# Mutational notes on an antibody Fv against a DUF1540 domain-containing protein

Target, DUF1540 domain-containing protein from Lachnospiraceae: MPLLNCTVKNCLYNKDEYCAKGDILVDGRTAKKSEGTSCKSFVERRESASNSCGCGSATPHIQVECKACECTFNKEERCDAEEITIAGRNACKCSDTECGSFSVK

Starting antibody Fv, heavy and light chains, and the first reference: VH: QVQLVQSGAEVKKPGASVKLSCKASGYTFNSAAIHWVRQAPGQSLEWLGWIIPASGYTQYSQKFQDRVTITRDTSARTSYMELSSLRSGDTAVYFCARRRYRGPHRIFSYWGKGTLVTVSS VL: DIQMTQSPDSLAVSLGERATINCKSSQSLLHDDLLKNNLAWYQQKPGQPPKVLIYWASKRASGVPDRFSASGSGTDFTLTISSLQAADVAVYYCHQGRVSPPTFGQGTKVEIK

Here is the predicted structure of the unmutated complex.
Amino acid sequence: MPLLNCTVKNCLYNKDEYCAKGDILVDGRTAKKSEGTSCKSFVERRESASNSCGCGSATPHIQVECKACECTFNKEERCDAEEITIAGRNACKCSDTECGSFSVK
Amino acid sequence: QVQLVQSGAEVKKPGASVKLSCKASGYTFNSAAIHWVRQAPGQSLEWLGWIIPASGYTQYSQKFQDRVTITRDTSARTSYMELSSLRSGDTAVYFCARRRYRGPHRIFSYWGKGTLVTVSS
Amino acid sequence: DIQMTQSPDSLAVSLGERATINCKSSQSLLHDDLLKNNLAWYQQKPGQPPKVLIYWASKRASGVPDRFSASGSGTDFTLTISSLQAADVAVYYCHQGRVSPPTFGQGTKVEIK
């Protein structure tokens, strides 16, 4: 399981640049560059006390399912990198995010 | 053993640009981000930004984002940091640094020796 | 940004005596799930890059002598050198790695009295 760093601070699951979801899905089946990938697990954080999620614990190492088959770290739709970064400033939707560690074959 | 080898000292005039290099060895270049940090004489450390070598993705300190550019050449296993519109306040030692991904992550465990940039008329 | 403030700015201590350096962060550095503080202490000697002494607020890095210890949680942290040696003359920095941008204290210069 990769060490995950997430710079998408406005994601619901972002807790001090770790991910509280426990697993994530990286999409980008046809991507040849990192900007063609996205984190499909992204949920925009909203200001609402009644919508607070009792999300899982943020841990540094998480399971990453990856559809980006052009990435050198993709082994049978799982990421086998030691570290990855999910990037995206001011994301409003999944496509505003990307796997910054994408490494084309 | 991880090594970060930096380019030599530079003397620049105000208004010029400087481009520094940091060559990495002893690990897979694409596997870890390279950070750039500076230290003015007698002052603390100040983070400038980082690059993810695999994709070329960068993030910059908001203070420097208009003047700093971080790049890499994966075949040369080298990161570059360019600072434009130099002024005397930019006189500092510029370090490249790397974090670990096992054990004490989120700290800078590996450092270059630093490159002194002097900005004077 | 998380501001890091150290005290004192400089410290003169006799050989073999205790040196104490304090660091305060503008926001808590405790990660509620990990139960770890993203606080590190670095030692820097003239002409050298910083060297990690302490991580997670209290854990000594490999090869760091037992005379270095650290404690604290949340916003208040302390580095202690229990018996100062000549080799410990340096500038010491606290550093937060909780969120970007990583930020450092202004430094504490430790000298022999």

All structures and all effects on binding described here were computed by prediction models, not measured in a laboratory. Residues are numbered sequentially along each chain.

## Light D33F with light N38W

This design placed two aromatic residues in CDR-L1, and it ranked worse than the reference, which was kept. In the reference, light D33 formed a salt bridge with target K15, contacted target S57 and A58, and hydrogen-bonded to the backbone of A58. Light N38 only grazed target Y18. Neither new side chain was placed reliably, so their contacts cannot be described. Two bulky rings may have been hard to fit where smaller polar side chains had been, but the two mutations were not separated.

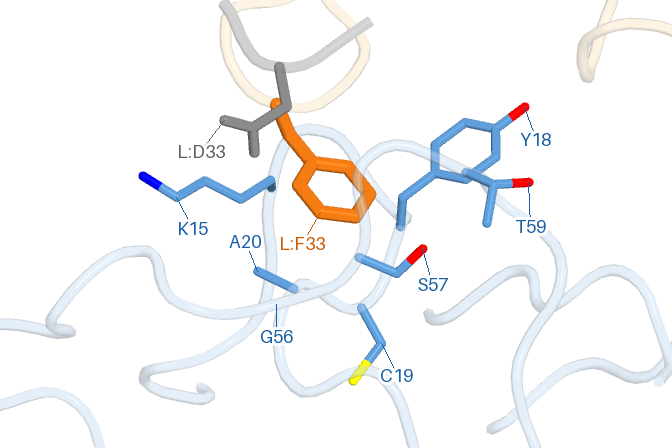
Close-up of light D33F near target K15, Y18, S57 and T59, with the old side chain in gray, the new one in orange and the target's residues in blue. The close-ups each come from a single predicted structure, whose polar contacts are dashed; the text counts only contacts that most of the models share.

## Heavy Y57D with light L30V

Heavy Y57D, in CDR-H2, was paired with light L30V, in CDR-L1; the pair ranked far lower, and the reference stayed unchanged. Heavy Y57 had rested against target A87 and E98, whereas light L30 had no steady contact with the target. The model gave no dependable position for either replacement. Aspartate removes the aromatic surface and brings a negative charge towards acidic E98, a plausible reason for the predicted loss.

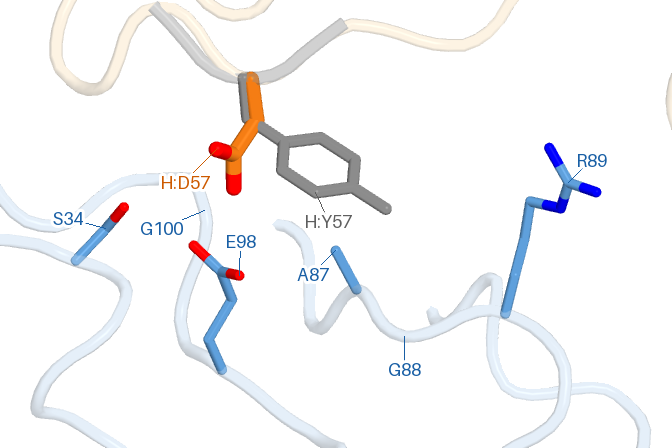
Heavy Y57D laid onto the earlier design's pose, near target A87, R89, E98 and G100.

## Light H31N with light D33I

These two CDR-L1 mutations left the predicted ranking about the same, and they were not carried forward. Light H31 had contacted target Y18; N31 kept that contact and added a hydrogen bond to target D16. Light I33 gave up the salt bridge with target K15 and the contacts with S57 and A58, but lay against K15, Y18 and T59 instead. Light D32 also came close to D16, a pairing of like charges. The apolar contacts and the new hydrogen bond may roughly have offset what was lost, which suggests that an acid at light position 33 was not indispensable.

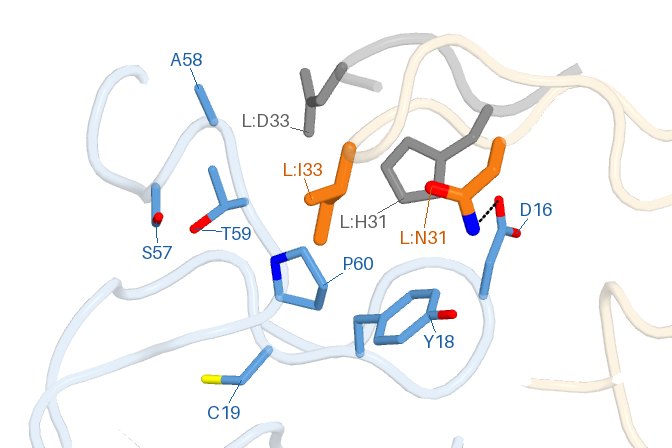
Close-up of light D33I and light H31N near target D16, Y18, S57, A58 and T59.

## Heavy A54D with light S100W

Heavy A54D in CDR-H2, combined with light S100W in CDR-L3, was computed to be strongly unfavorable, so the reference did not change. Heavy A54 had made slight contact with target S101, F102 and S103. Light S100 had been more engaged: its backbone hydrogen-bonded to target K9 and E17, and its side chain also bonded to E17. No trustworthy placement emerged for D54 or W100. Exchanging a small polar serine for a large tryptophan may have disturbed this polar site, though the heavy-chain mutation could equally have contributed.

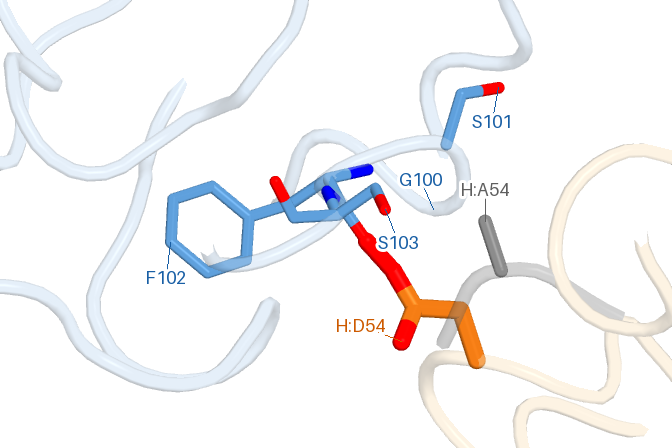
Close-up of heavy A54D near target G100, S101, F102 and S103.

## Heavy Q59R with light D33K

With heavy Q59R in CDR-H2 and light D33K in CDR-L1, the design ranked far worse, and the reference was retained. Heavy Q59 had only brushed target T7, but light D33 still held its salt bridge with target K15 and its contacts at S57 and A58. The new side chains could not be located with confidence. Lysine at light position 33 would set positive charge against positive charge at K15, which probably hurt; the share due to Q59R is unknown.

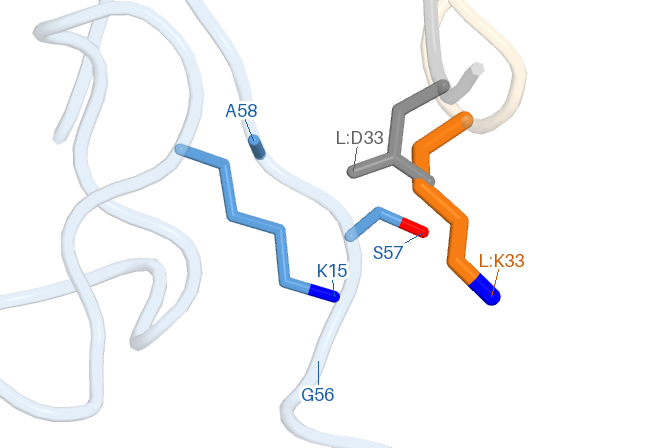
Close-up of light D33K near target K15, G56, S57 and A58.

## Heavy Q59K with light L34R

Heavy Q59K and light L34R together were expected to hurt binding badly, and neither was adopted. Heavy Q59 made little contact beyond target T7. Light L34, in CDR-L1, had apolar contacts with target Y18 and P60. The modelled position of both replacements was too uncertain to interpret. A charged arginine is a poor substitute for leucine in an apolar contact, which may explain part of the drop.

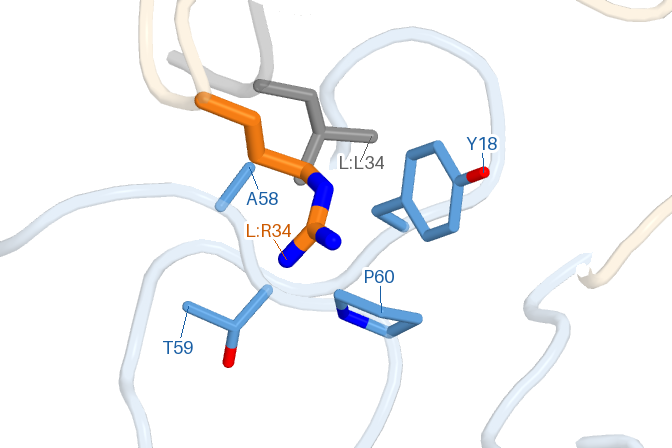
Close-up of light L34R near target Y18, A58, T59 and P60.

## Heavy R102K with light D33L

Heavy R102K in CDR-H3 was joined to light D33L in CDR-L1, and the modelled interface deteriorated greatly; the reference stood. Heavy R102 had formed a salt bridge with target E82, while light D33 had bridged to target K15. No reliable contacts were available for K102 or L33. The size of the loss is not explained by the contacts: lysine keeps arginine's positive charge, and another apolar residue, isoleucine, had been tolerated at light position 33 in different company.

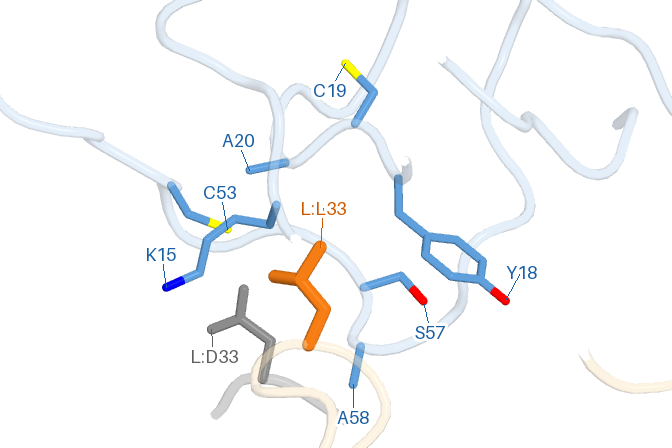
Close-up of light D33L near target K15, Y18, S57 and A58.

## Heavy A33K with light L30T

Heavy A33K in CDR-H1, together with light L30T in CDR-L1, ranked far higher and became the new reference. Heavy A33 had no steady contact with the target, whereas K33 hydrogen-bonded to target N5 and T85 and lay against T85. Elsewhere, heavy I52 gained contact with target S101, and the backbone of heavy Y101 hydrogen-bonded to target H61. Light position 30 had no steady contact before or after. The contacts therefore point to lysine, whose long, polar-ended side chain can form bonds that alanine cannot, but the two mutations were not tested apart.

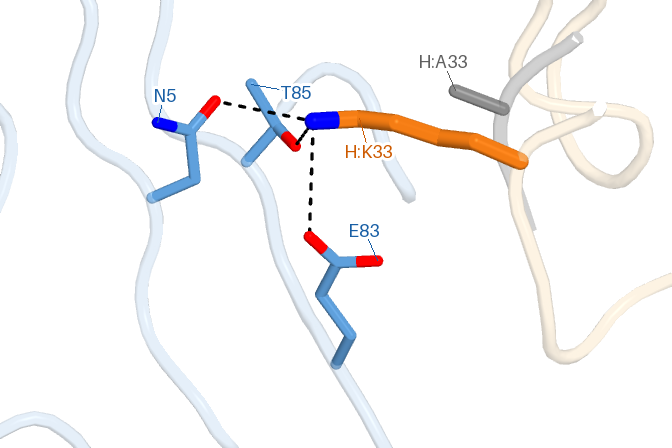
Close-up of heavy A33K near target N5, E83 and T85.

## Heavy Y101P with light S100T

Tested on the new reference, heavy Y101P in CDR-H3 and light S100T in CDR-L3 ranked far lower together and were dropped. Heavy Y101 had contacted target L3, E82 and E83 and bonded to H61 through its backbone; P101 kept only a faint touch on E82. Light T100, by contrast, hydrogen-bonded to target E17. Heavy R99 gained a salt bridge with target E83, but heavy H105 lost contact with P60, and heavy R106 with Y18. Proline's rigid backbone may have disturbed the loop, an inference that the mixed pair cannot prove.

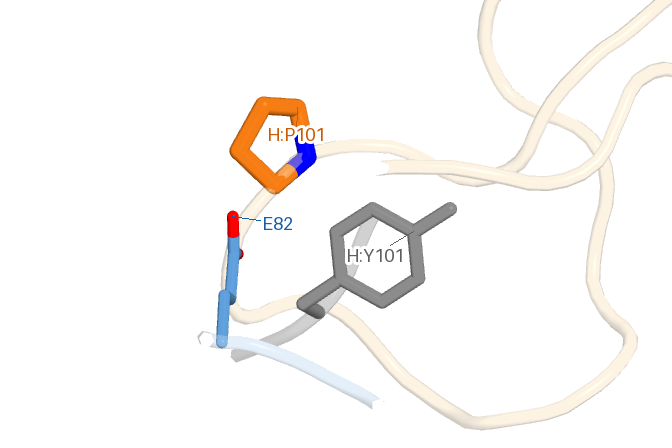
Heavy Y101P near target E82, with the old binder laid onto the new pose.

## Heavy K33F with heavy H105Y

Heavy K33F in CDR-H1 and heavy H105Y in CDR-H3 were computed to be very unfavorable as a pair, leaving the reference in place. Heavy K33 had supplied the hydrogen bonds to target N5 and T85. Heavy H105 had contacted target L3, Y18 and P60 and hydrogen-bonded to Y18. Neither aromatic replacement settled into a position that could be trusted. Phenylalanine cannot replace lysine's polar bonds, which may account for some of the loss; the effect of H105Y alone remains open.

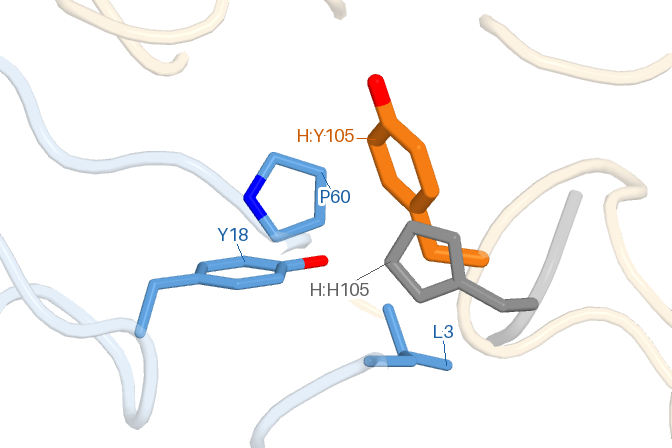
Close-up of heavy H105Y near target L3, Y18 and P60.

## Heavy W50S with heavy I52T

Both mutations reduced side-chain size in CDR-H2, and the design ranked worse; the reference was kept. Heavy W50 had touched target T85 lightly, and S50 had no steady contact. Heavy I52 had lain firmly against target T85, G100 and S101, but T52 met the same residues only weakly. Heavy S55 and R99 gained contacts with target G100 and L3, respectively, while heavy K33 lost its hydrogen bond to T85, and heavy Y57 its contact with E98. The loss of apolar surface is a likely cause, shared in unknown proportion between the two positions.

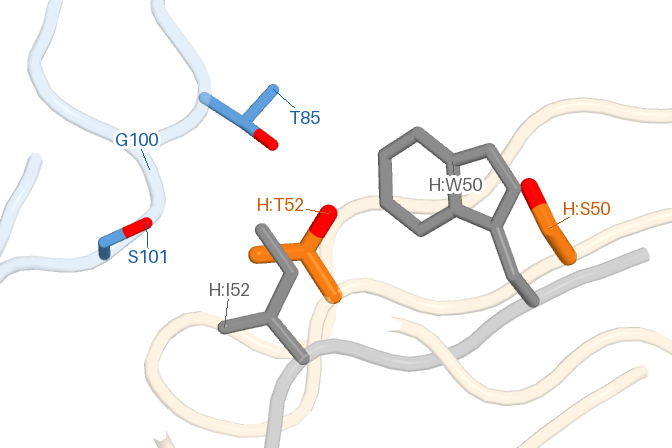
Close-up of heavy I52T and heavy W50S near target T85, G100 and S101.

## Heavy R106N with light R98V

Heavy R106N in CDR-H3 and light R98V in CDR-L3 sent the predicted ranking far down, and the reference was unchanged. Both arginines had served target D16: heavy R106 hydrogen-bonded to its backbone and also contacted Y18, while light R98 formed a salt bridge with it. No firm contacts could be assigned to N106 or V98. Removing two positive charges beside an acidic residue offers a reasonable explanation, though not one that ranks the two arginines.

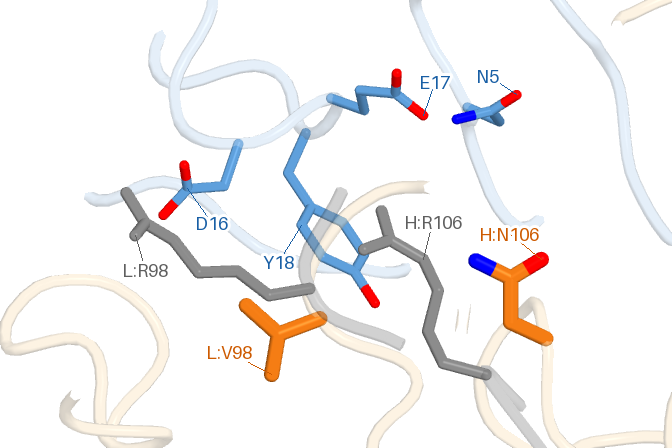
Close-up of heavy R106N and light R98V near target N5, D16, E17 and Y18.

## Heavy R106S with light H31K

Heavy R106S in CDR-H3, with light H31K in CDR-L1, again ranked far lower than the reference, which was retained. Heavy R106 had joined the backbone of target D16 and contacted Y18; light H31 had lain against the same two target residues. The predicted placement of S106 and K31 was too weak to read. Serine is much shorter than arginine and uncharged, so it probably could not fill the same role, and any benefit of lysine near D16 was not visible.

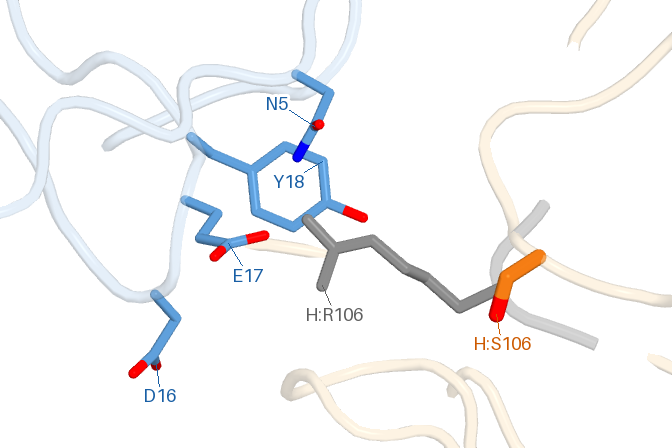
Close-up of heavy R106S near target N5, D16, E17 and Y18.

## Heavy Y101A with light L34H

Heavy Y101A in CDR-H3 and light L34H in CDR-L1 ranked better together and became the reference. Heavy A101 lost contact with target L3 and E83 but kept its backbone hydrogen bond to H61 and its contact with E82. Light L34 had contacted target Y18 and P60; H34 lay against S57 instead. Around it, light H31 gained a hydrogen bond to target D16, light L35 gained contact with Y18, and light D32 replaced D33 as the salt-bridge partner of K15. This rearrangement of CDR-L1 may have helped, but the gain cannot be assigned to either mutation.

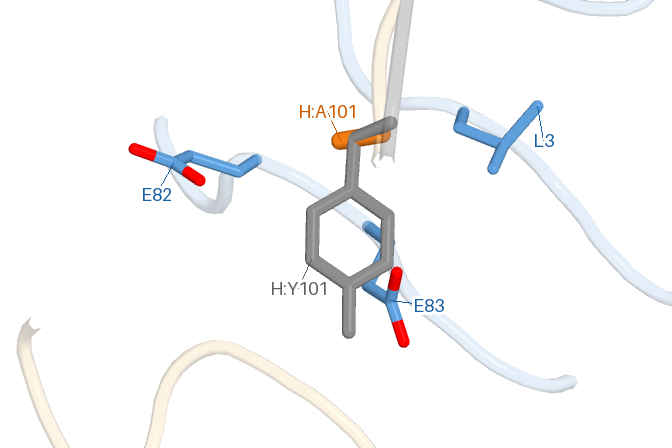
Close-up of heavy Y101A near target L3, E82 and E83.

## Light D32N with light L35I

These CDR-L1 mutations ranked about the same as the reference and were not carried forward. Light D32 had formed a salt bridge with target K15; N32 instead contacted S57 and hydrogen-bonded to the backbone of A58. Light I35 kept leucine's contacts with target Y18, A58 and T59 but lost P60. The new polar contacts may have compensated for the missing salt bridge, and isoleucine is similar to leucine in size and polarity.

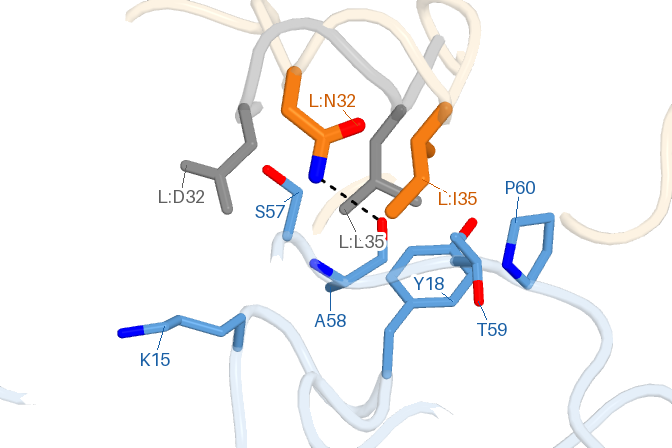
Close-up of light L35I and light D32N near target K15, Y18, S57, A58 and P60.

## Heavy N30D with heavy S31A

In CDR-H1, heavy N30D and heavy S31A together made no appreciable difference to the predicted ranking, and the reference remained. Heavy N30 had lightly touched target F73 and S103, and D30 kept only the touch on S103. Heavy S31 had skimmed target E82 and E83, and A31 reached only E83. Heavy I52 also lost its contact with S101. Because both positions contributed so little beforehand, a small effect is unsurprising.

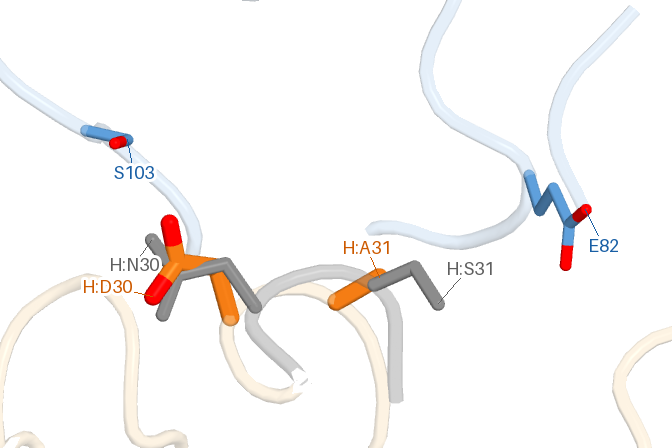
Close-up of heavy S31A and heavy N30D near target E82 and S103.

## Heavy R106A with light H31F

Heavy R106A in CDR-H3, with light H31F in CDR-L1, ranked worse and was not adopted. Heavy A106 had no steady contact where R106 had bonded to the backbone of target D16 and rested on Y18. Light F31 exchanged histidine's hydrogen bond to D16 for contacts with target Y18, T59 and P60. The modelled pose shifted, and the backbone bonds from heavy K33 to E83 and from heavy A101 to H61 disappeared. The new aromatic contacts apparently did not make up for the lost polar ones.

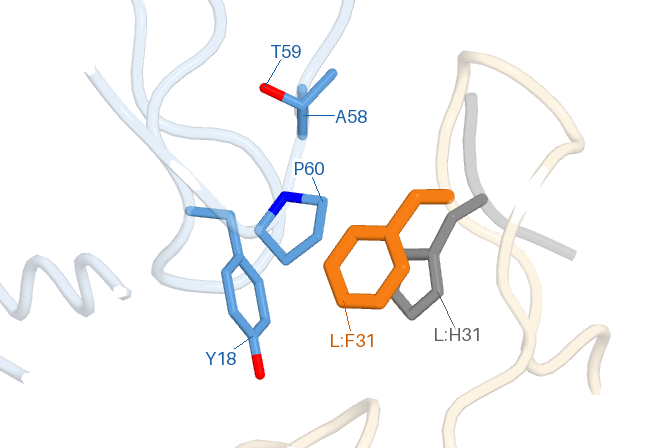
Light H31F near target Y18, A58, T59 and P60, with the old binder laid onto the new pose.

## The best-ranked design

The last reference was the best design overall. It carried heavy A33K and Y101A with light L30T and L34H, and it ranked far higher than the starting antibody. Its predicted interface was only moderately confident.

Final antibody Fv, heavy and light chains: VH: QVQLVQSGAEVKKPGASVKLSCKASGYTFNSAKIHWVRQAPGQSLEWLGWIIPASGYTQYSQKFQDRVTITRDTSARTSYMELSSLRSGDTAVYFCARRRARGPHRIFSYWGKGTLVTVSS VL: DIQMTQSPDSLAVSLGERATINCKSSQSLTHDDHLKNNLAWYQQKPGQPPKVLIYWASKRASGVPDRFSASGSGTDFTLTISSLQAADVAVYYCHQGRVSPPTFGQGTKVEIK

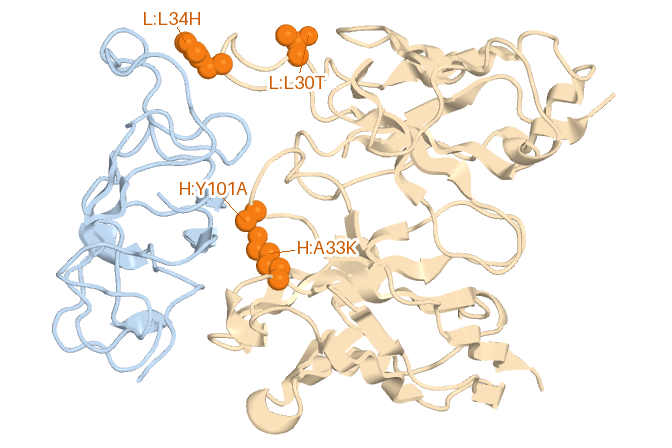
The whole final complex, with the target in pale blue, the binder in pale orange and the side chains that differ from the start as orange spheres.

## What this target wants from a binder

The predictions favored a polar, long-reaching residue at heavy position 33, where lysine met target N5 and T85. Phenylalanine there was unfavorable, though only alongside H105Y. Nearby, heavy I52 offered apolar surface to T85, G100 and S101, and trimming it together with W50 was expected to hurt. An aromatic residue at heavy position 57 suited A87 and E98; aspartate is best avoided there, although its test also included a light-chain mutation.

Around target D16, the predictions favored keeping arginine at heavy position 106. Asparagine, serine and alanine all ranked lower, each with a different light-chain partner. Light R98 complemented the charge of D16, but its replacement was never tested alone. A small polar residue at light position 100 suited E17, while tryptophan there looked risky.

CDR-L1 was more adaptable. An acid at light position 32 or 33 could pair with target K15, yet neither was essential: D32N and D33I each appeared in designs of about equal rank. Lysine at position 33 is better avoided near K15. Light position 34 accepted histidine in a better-ranked pair, whereas arginine appeared in a much worse one. At heavy position 101, alanine was compatible with improvement, so the tyrosine ring was not required; proline was a poor prospect. These lessons are predictions, and those drawn from paired mutations remain provisional.